The target is a putative transcriptional regulator from Burkholderiaceae, possibly a single domain of it.

Target sequence: MKSAKQLIDELCADGFTQARIAELAEVTQATISRMQAGVSEGRAGTLRKLFEIHQQHFGDKTAEQVAA

Starting antibody Fv, with heavy (HC) and light (LC) chains each numbered sequentially: VH: QVQLQESGPGLVKPSETLSLTCTVSGGSINNILYRWGWIRQPPGKGLEWIGSINHRGRTKYNPSLKSRVTISVDTSKNQFSLKMNSMTAADTAVYYCARVTRTEDKNAGQDGPDAFDYWGQGTLVTVSS VL: QSALTQPPSVSGAPGQRVAISCTGSSANIGAGNYVHWYQQLPRTAPKLLIYGNKPGNSGVPDRFSGSQSGTSASLVITGLQPEDEADYFCQSYDNRTGQLVFGTGTKVTVL

Modelled complex:
């Protein structure tokens, strides 16, 4: 299972900002920054939202590549 | 491809409530990455943002319209809706639903404001006695 | 109410370059918020043309480009074609009001 840091790092590498991730996950940017730095794992609800964001983003890209 | 389609009455009497529904196909409205918005355009005039809603029902509204606007979402029907109270002749317009997304820039990590990347065809709503 | 200001119309001959200005304030474009552009052909819905400084949807010709500086943005059409005759709207976000704001619109006429 990917950590919060891994999920955020992968999203940011593919063009997300911490601010956008925070908005989507309904937390502060400071919360995302601490999770990305590995200082905090965050709440279970935040982690679920990070998984959802990651799955929707990378799952959509995978499906698009297969369809092409 | 995501497609959006507005439905509802084309004629509303003054002081009554407009009720429109947007049906989304070719994609799920239950998607954390997107919001769903309403925009209107009076005949021969410009575009006005009304508001937007996310998949869990969190809304944002144009402050000038907020007192009489309600946007709702029904993920089980893949639909979202607009209600606008106290309609007047000034509210005559083409009403569009649209998908809301944000810009991304891999090079700068910049995050731009929301954009409307897919639009419905629009429905004319006339307010007349 | 806080609309971005655009010229009402611009015109050019086929093959020419036209530019459409979009003027905002320190609360929107001047705050560094990206500007999006929409093309609206007659009796059709708007179409996202420029998404930030890049084409918004597949199928947008390379002759369309966007830029911004200070409190203003510009849409440039090079090699103007008859099918580019349409209304064009800019759009950004206003930090002060929390609104998504559209420009006043520009009609492009191909002579």

Nothing here is measured: every structure and outcome is a computed prediction.

Problem: In CDR-H1, HC N31 hydrogen-bonds to target Q56, and HC I32 lies against target K49, E52 and I53. What does HC N31L+I32R do?

Solution: Predicted binding is weaker, so the starting design remains the parent. The complex cannot be modelled reliably. Leucine's inability to make the hydrogen bond, or a positive charge near target K49, may be responsible.

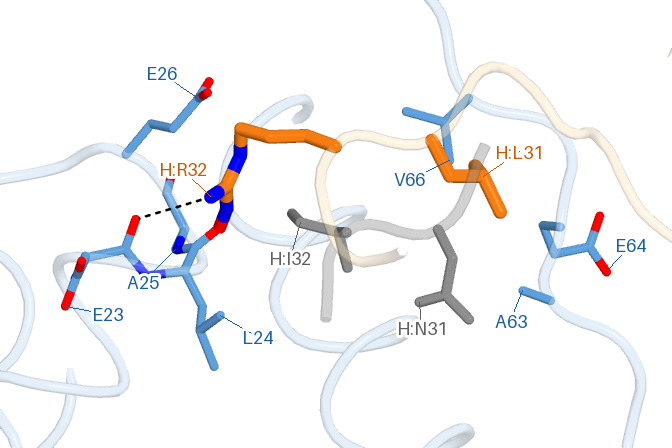
HC N31L+I32R with target E23 to E26, A63, E64 and V66; old side chains are gray, new ones orange and target residues blue. Throughout, dashed lines are the polar contacts of just the one model drawn; the text follows the consensus of the predictions, so the two can differ.

Problem: HC R35 forms a salt bridge with target E23. In CDR-H3, HC E104 pairs with target R20 and touches F16. How does HC R35H+E104P fare?

Solution: Predicted binding is essentially unchanged, and the parent stays. HC H35 makes no lasting contact, while HC P104 rests on target G15 and F16. A new backbone hydrogen bond from HC G112 to target R20 may help offset the lost salt bridges.

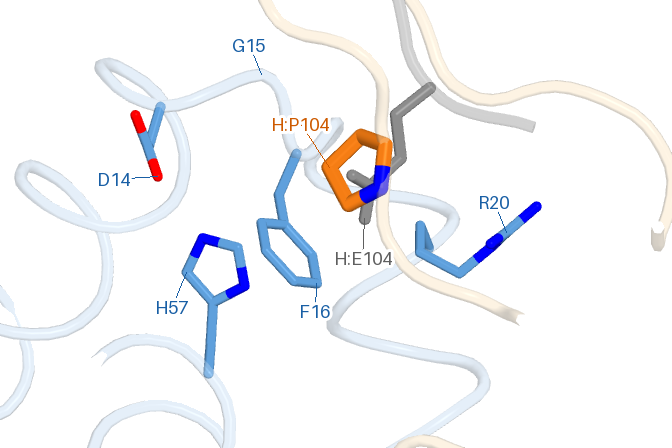
HC E104P with target D14, G15, F16, R20 and H57.

Problem: What if HC E104, the partner of target F16 and R20, alone is replaced, as HC E104H?

Solution: Predicted binding is stronger, and this design becomes the parent. The histidine has no consistent target contact, so the contacts do not explain the gain. The glutamate's salt bridge appears dispensable.

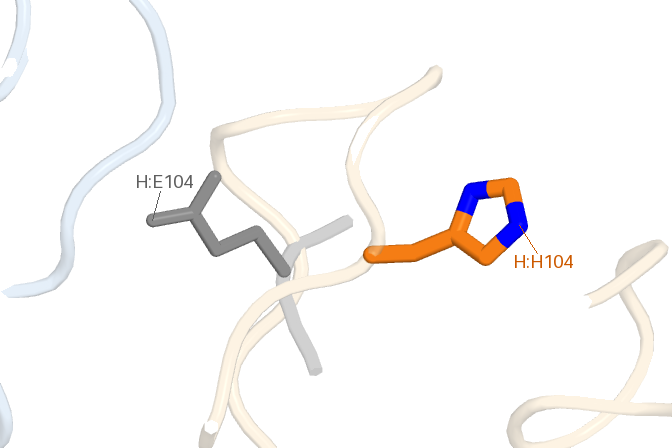
HC E104H, with the old binder laid onto the new pose and no target residue near enough to draw.

Problem: HC I32 and L33 cover a helical patch comprising target K49, E52, I53, Q56 and H57. HC R102 touches target R20 and pairs with E23. What comes of HC I32F+L33F+R102W?

Solution: Predicted binding is much weaker, and the replacements are dropped. No dependable complex emerges. The rings may be too bulky, though this trial cannot single one out.

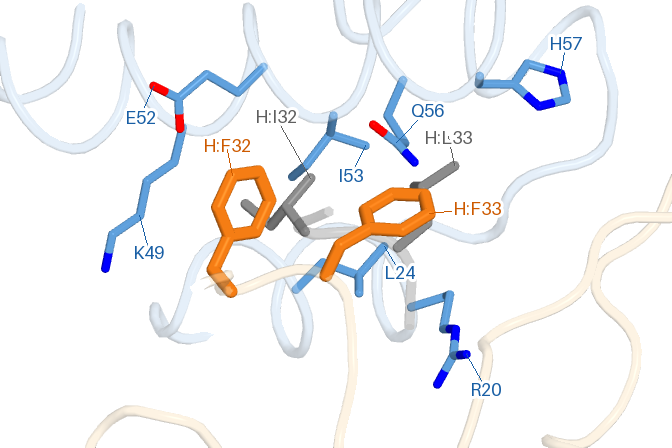
HC I32F+L33F with target R20, L24, K49, E52, I53, Q56 and H57.

Problem: In CDR-H2, HC R56 pairs with target E26 but sits near positively charged K49. HC R102 still contacts target R20 and E23. What follows from HC R56Y+R102Y?

Solution: The pair gives stronger predicted binding and is carried forward. In a shifted pose, HC Y56 lies against target K49 and hydrogen-bonds to E52, while HC Y102 covers target R20 and L24. HC N54 gains a hydrogen bond to target E26. Both arginines sat beside positive target residues, so neutral rings plausibly ease repulsion while packing well, but their shares cannot be separated.

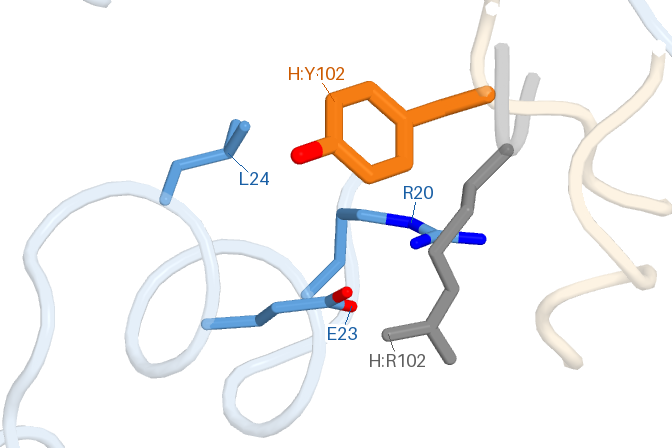
HC R102Y with target R20, E23 and L24.

Problem: HC R35 and K60 both form salt bridges with target E23, and HC R35 is also near target R20. How does HC R35H+K60R compare?

Solution: The parent stays, as predicted binding is weaker. HC R60 keeps its salt bridge, but HC H35 falls out of contact. Less charge pairing may be the cost, although HC R35H was tolerated alongside E104P, so HC K60R could matter too.

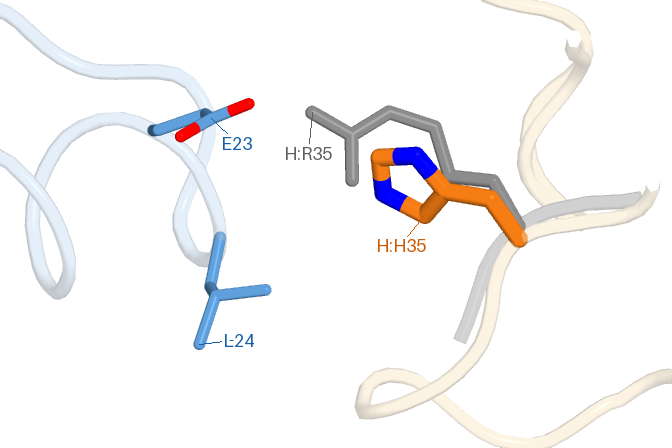
HC R35H with target E23 and L24.

Problem: HC Y102 covers target R20 and L24. HC T103 touches target V66 and hydrogen-bonds through its backbone to target R20. What does HC Y102N+T103L do?

Solution: Predicted binding becomes far weaker, and the pair is discarded. The model finds no trustworthy arrangement. Small, polar asparagine may cover too little surface, or leucine may disturb the loop.

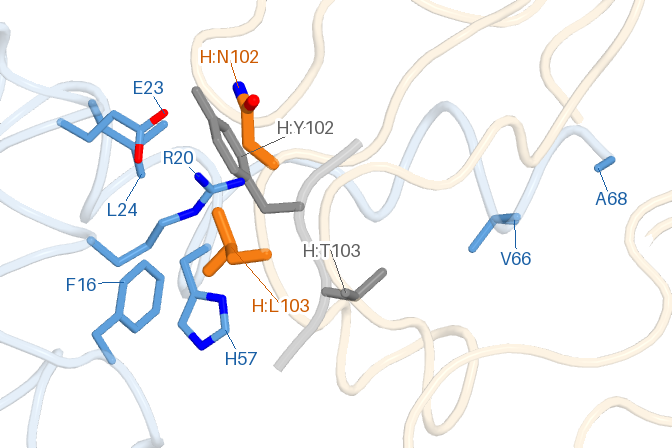
HC Y102N+T103L with target F16, R20, E23, L24, H57, V66 and A68.

Problem: With HC N31 hydrogen-bonded to target Q56 and HC Y102 on target R20 and L24, what is the effect of HC N31A+Y102M?

Solution: Weaker binding is predicted, leaving the parent in place. The pose moves, HC A31 only grazes target Q56, and HC M102 touches target R20, E23 and L24. The missing amide, or a flexible chain in place of a flat ring, could account for the loss.

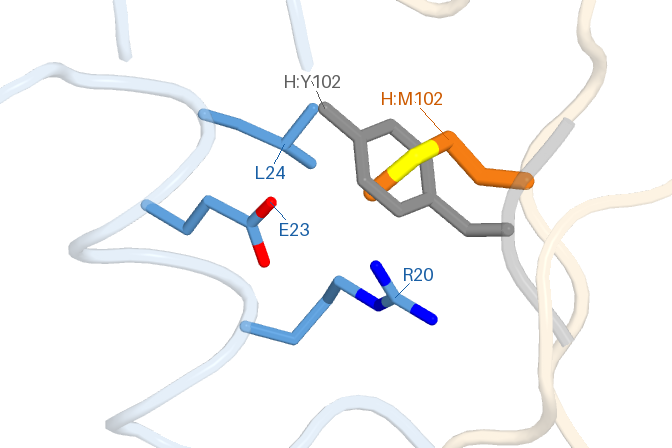
HC Y102M with target R20, E23 and L24.

Problem: HC L33 rests on target Q56 and H57. HC Y56 touches target K49 and hydrogen-bonds to E52. How does HC L33F+Y56F fare?

Solution: Predicted binding is much weaker, so neither replacement is kept. The binder's placement is uncertain. Both trials containing HC L33F do badly, suggesting crowding, though losing the tyrosine hydroxyl may contribute here.

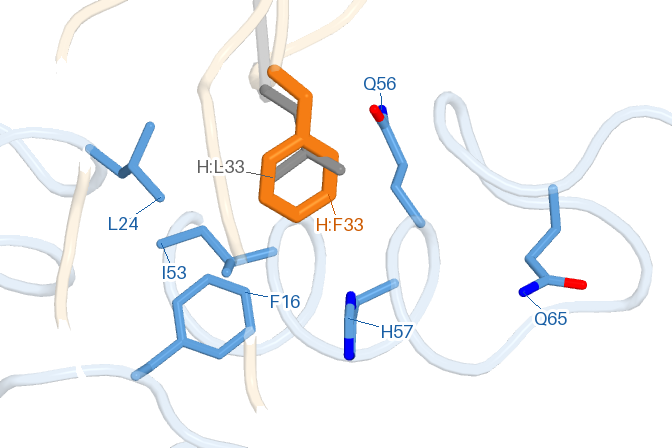
HC L33F with target F16, L24, I53, Q56, H57 and Q65.

Problem: HC R35 pairs with target E23 near R20, and HC Y102 lies on target R20 and L24. What comes of HC R35N+Y102V?

Solution: The design is set aside with far weaker predicted binding. No reliable complex is modelled. Shortening both side chains may leave this part of the target without enough charge pairing or packing.

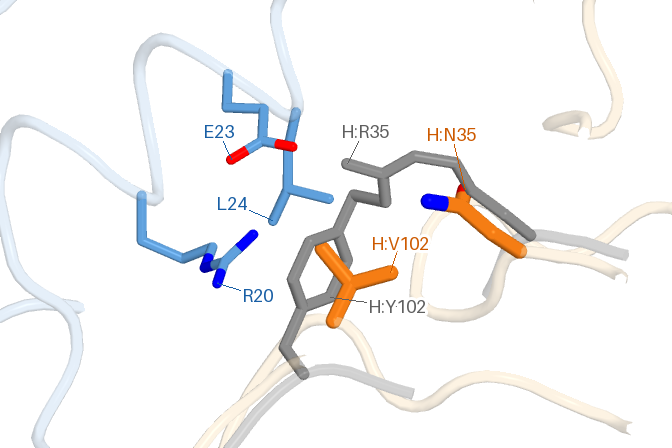
HC R35N+Y102V with target R20, E23 and L24.

Problem: HC I32 touches target K49, E52 and I53, and framework residue LC Y51 touches target V66. What follows from HC I32R plus LC Y51M?

Solution: Predicted binding is weaker, and the parent is retained. In an altered pose, HC R32 pairs with target E26 and E52 but approaches positive R48 and K49. LC M51 loses contact, and the hydrogen bonds from HC N31 to target Q56 and HC N54 to target E26 disappear. Repulsion and these losses may outweigh the new salt bridges.

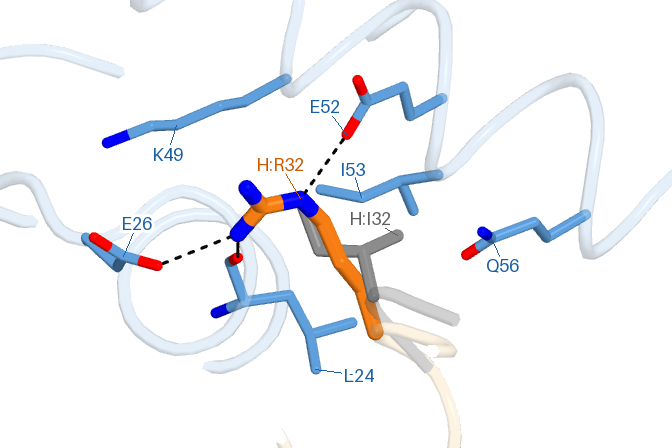
HC I32R with target L24, E26, K49, E52, I53 and Q56.

Problem: In CDR-H1, neither HC N30 nor HC Y34 consistently touches the target. What does HC N30S+Y34V do?

Solution: Stronger predicted binding makes this the new parent. HC S30 just brushes target Q56, HC V34 stays out of contact, and HC N31 loses its hydrogen bond to target Q56. The contacts offer no explanation; an effect on loop shape is possible.

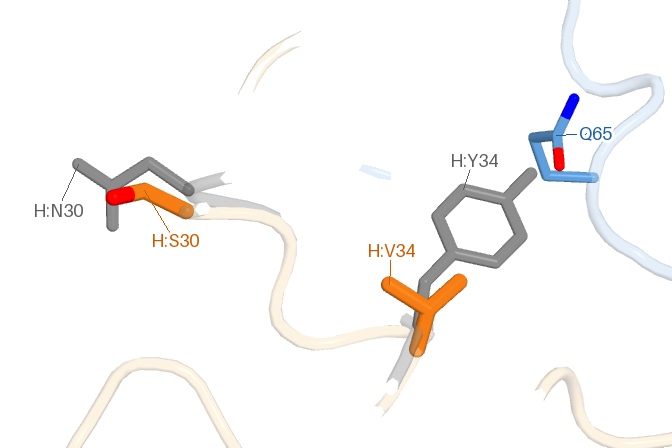
HC N30S+Y34V with target Q65.

Problem: HC Y102 now lies against target F16 and R20. How does HC Y102E compare?

Solution: Predicted binding is weaker, so tyrosine stays. Glutamate forms a salt bridge with target R20 but leaves F16, and the backbone hydrogen bond from HC G112 to target R20 vanishes. This lone replacement suggests that the ring's packing is worth more than a complementary charge.

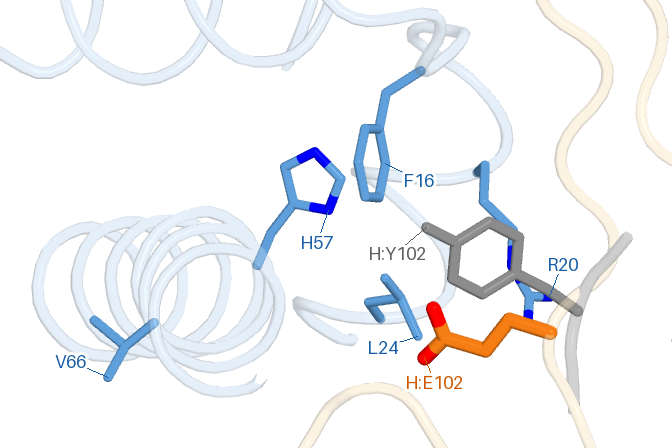
HC Y102E with target F16, R20, L24, H57 and V66.

Problem: In CDR-H3, HC D111 hydrogen-bonds to target T17 and touches R20. What is the effect of HC D111E?

Solution: Predicted binding holds level, and the parent stands. The longer acid keeps its hydrogen bond and reaches target A19 and the R20 backbone. It also nears negative target E23, which loses its salt bridge with HC R35, so gains and losses probably cancel.

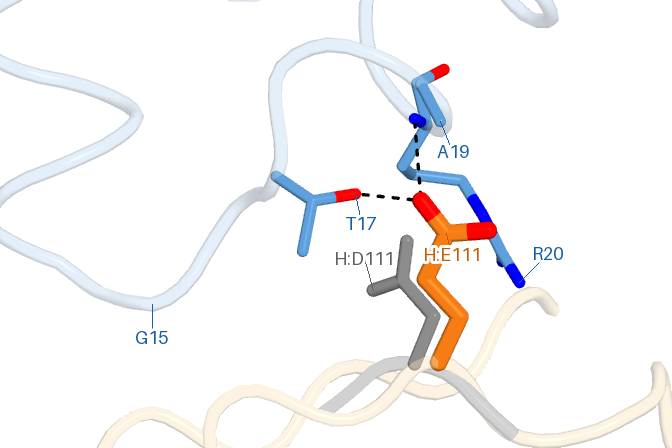
HC D111E with target G15, T17, A19 and R20.

Problem: HC I29 has no regular target contact, HC L33 touches target I53, Q56 and H57, and HC H55 hydrogen-bonds to target E52. What comes of HC I29V+L33I+H55R?

Solution: Predicted binding is stronger, and the replacements are kept. The pose adjusts, with HC V29 still out of contact and HC I33 keeping leucine's partners. HC R55 forms a salt bridge with target E52, while HC Y56 gives up its hydrogen bond there and meets target E26. The new charge pair is a plausible cause, but it is not tested alone.

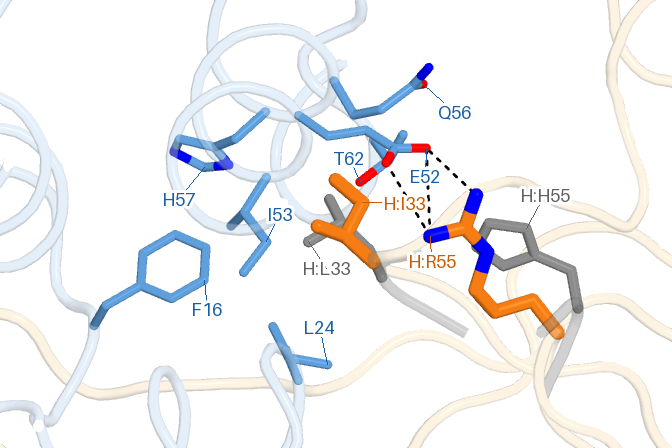
HC L33I+H55R with target F16, L24, E52, I53, Q56, H57 and T62.

The best design carries HC I29V+N30S+L33I+Y34V+H55R+R56Y+R102Y+E104H. Its interface is modelled with confidence, and its predicted binding is far stronger than the starting design's.

Final sequence: VH: QVQLQESGPGLVKPSETLSLTCTVSGGSVSNIIVRWGWIRQPPGKGLEWIGSINRYGRTKYNPSLKSRVTISVDTSKNQFSLKMNSMTAADTAVYYCARVTYTHDKNAGQDGPDAFDYWGQGTLVTVSS VL: QSALTQPPSVSGAPGQRVAISCTGSSANIGAGNYVHWYQQLPRTAPKLLIYGNKPGNSGVPDRFSGSQSGTSASLVITGLQPEDEADYFCQSYDNRTGQLVFGTGTKVTVL

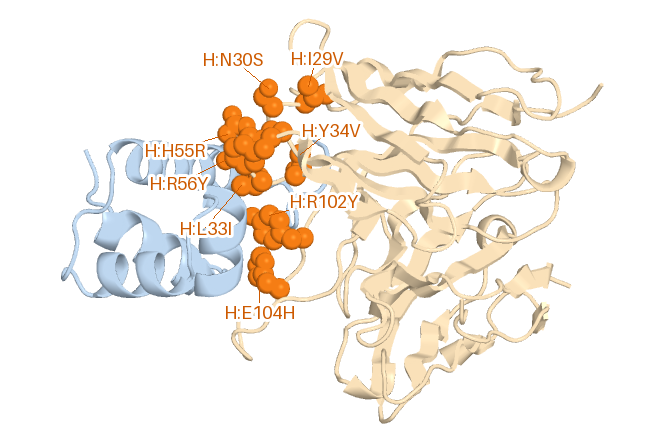
The final complex, with the target pale blue, the binder pale orange and side chains that differ from the start as orange spheres.

The predictions favor a heavy chain that sets branched aliphatic side chains, HC I32 and I33, against the helical patch around target I53, with HC N31 beside Q56. They favor tyrosine next to the target's positive residues: HC Y56 at K49, and HC Y102 at R20 and L24. Positive side chains suit the target's acids, with HC R55 at E52, HC R58 at E26, HC K60 at E23, and HC K106 at D14 and E64. An acid at HC 111 serves target T17 and R20, while HC 104 does better with histidine than glutamate.

The predictions disfavor glutamate at HC 102. They also disfavor designs with arginine at HC 32, phenylalanine at HC 33 or other substitutes for HC Y102, although that evidence comes from combined replacements. Against this target, an added salt bridge is not reliably favorable when it costs packing or brings like charges together.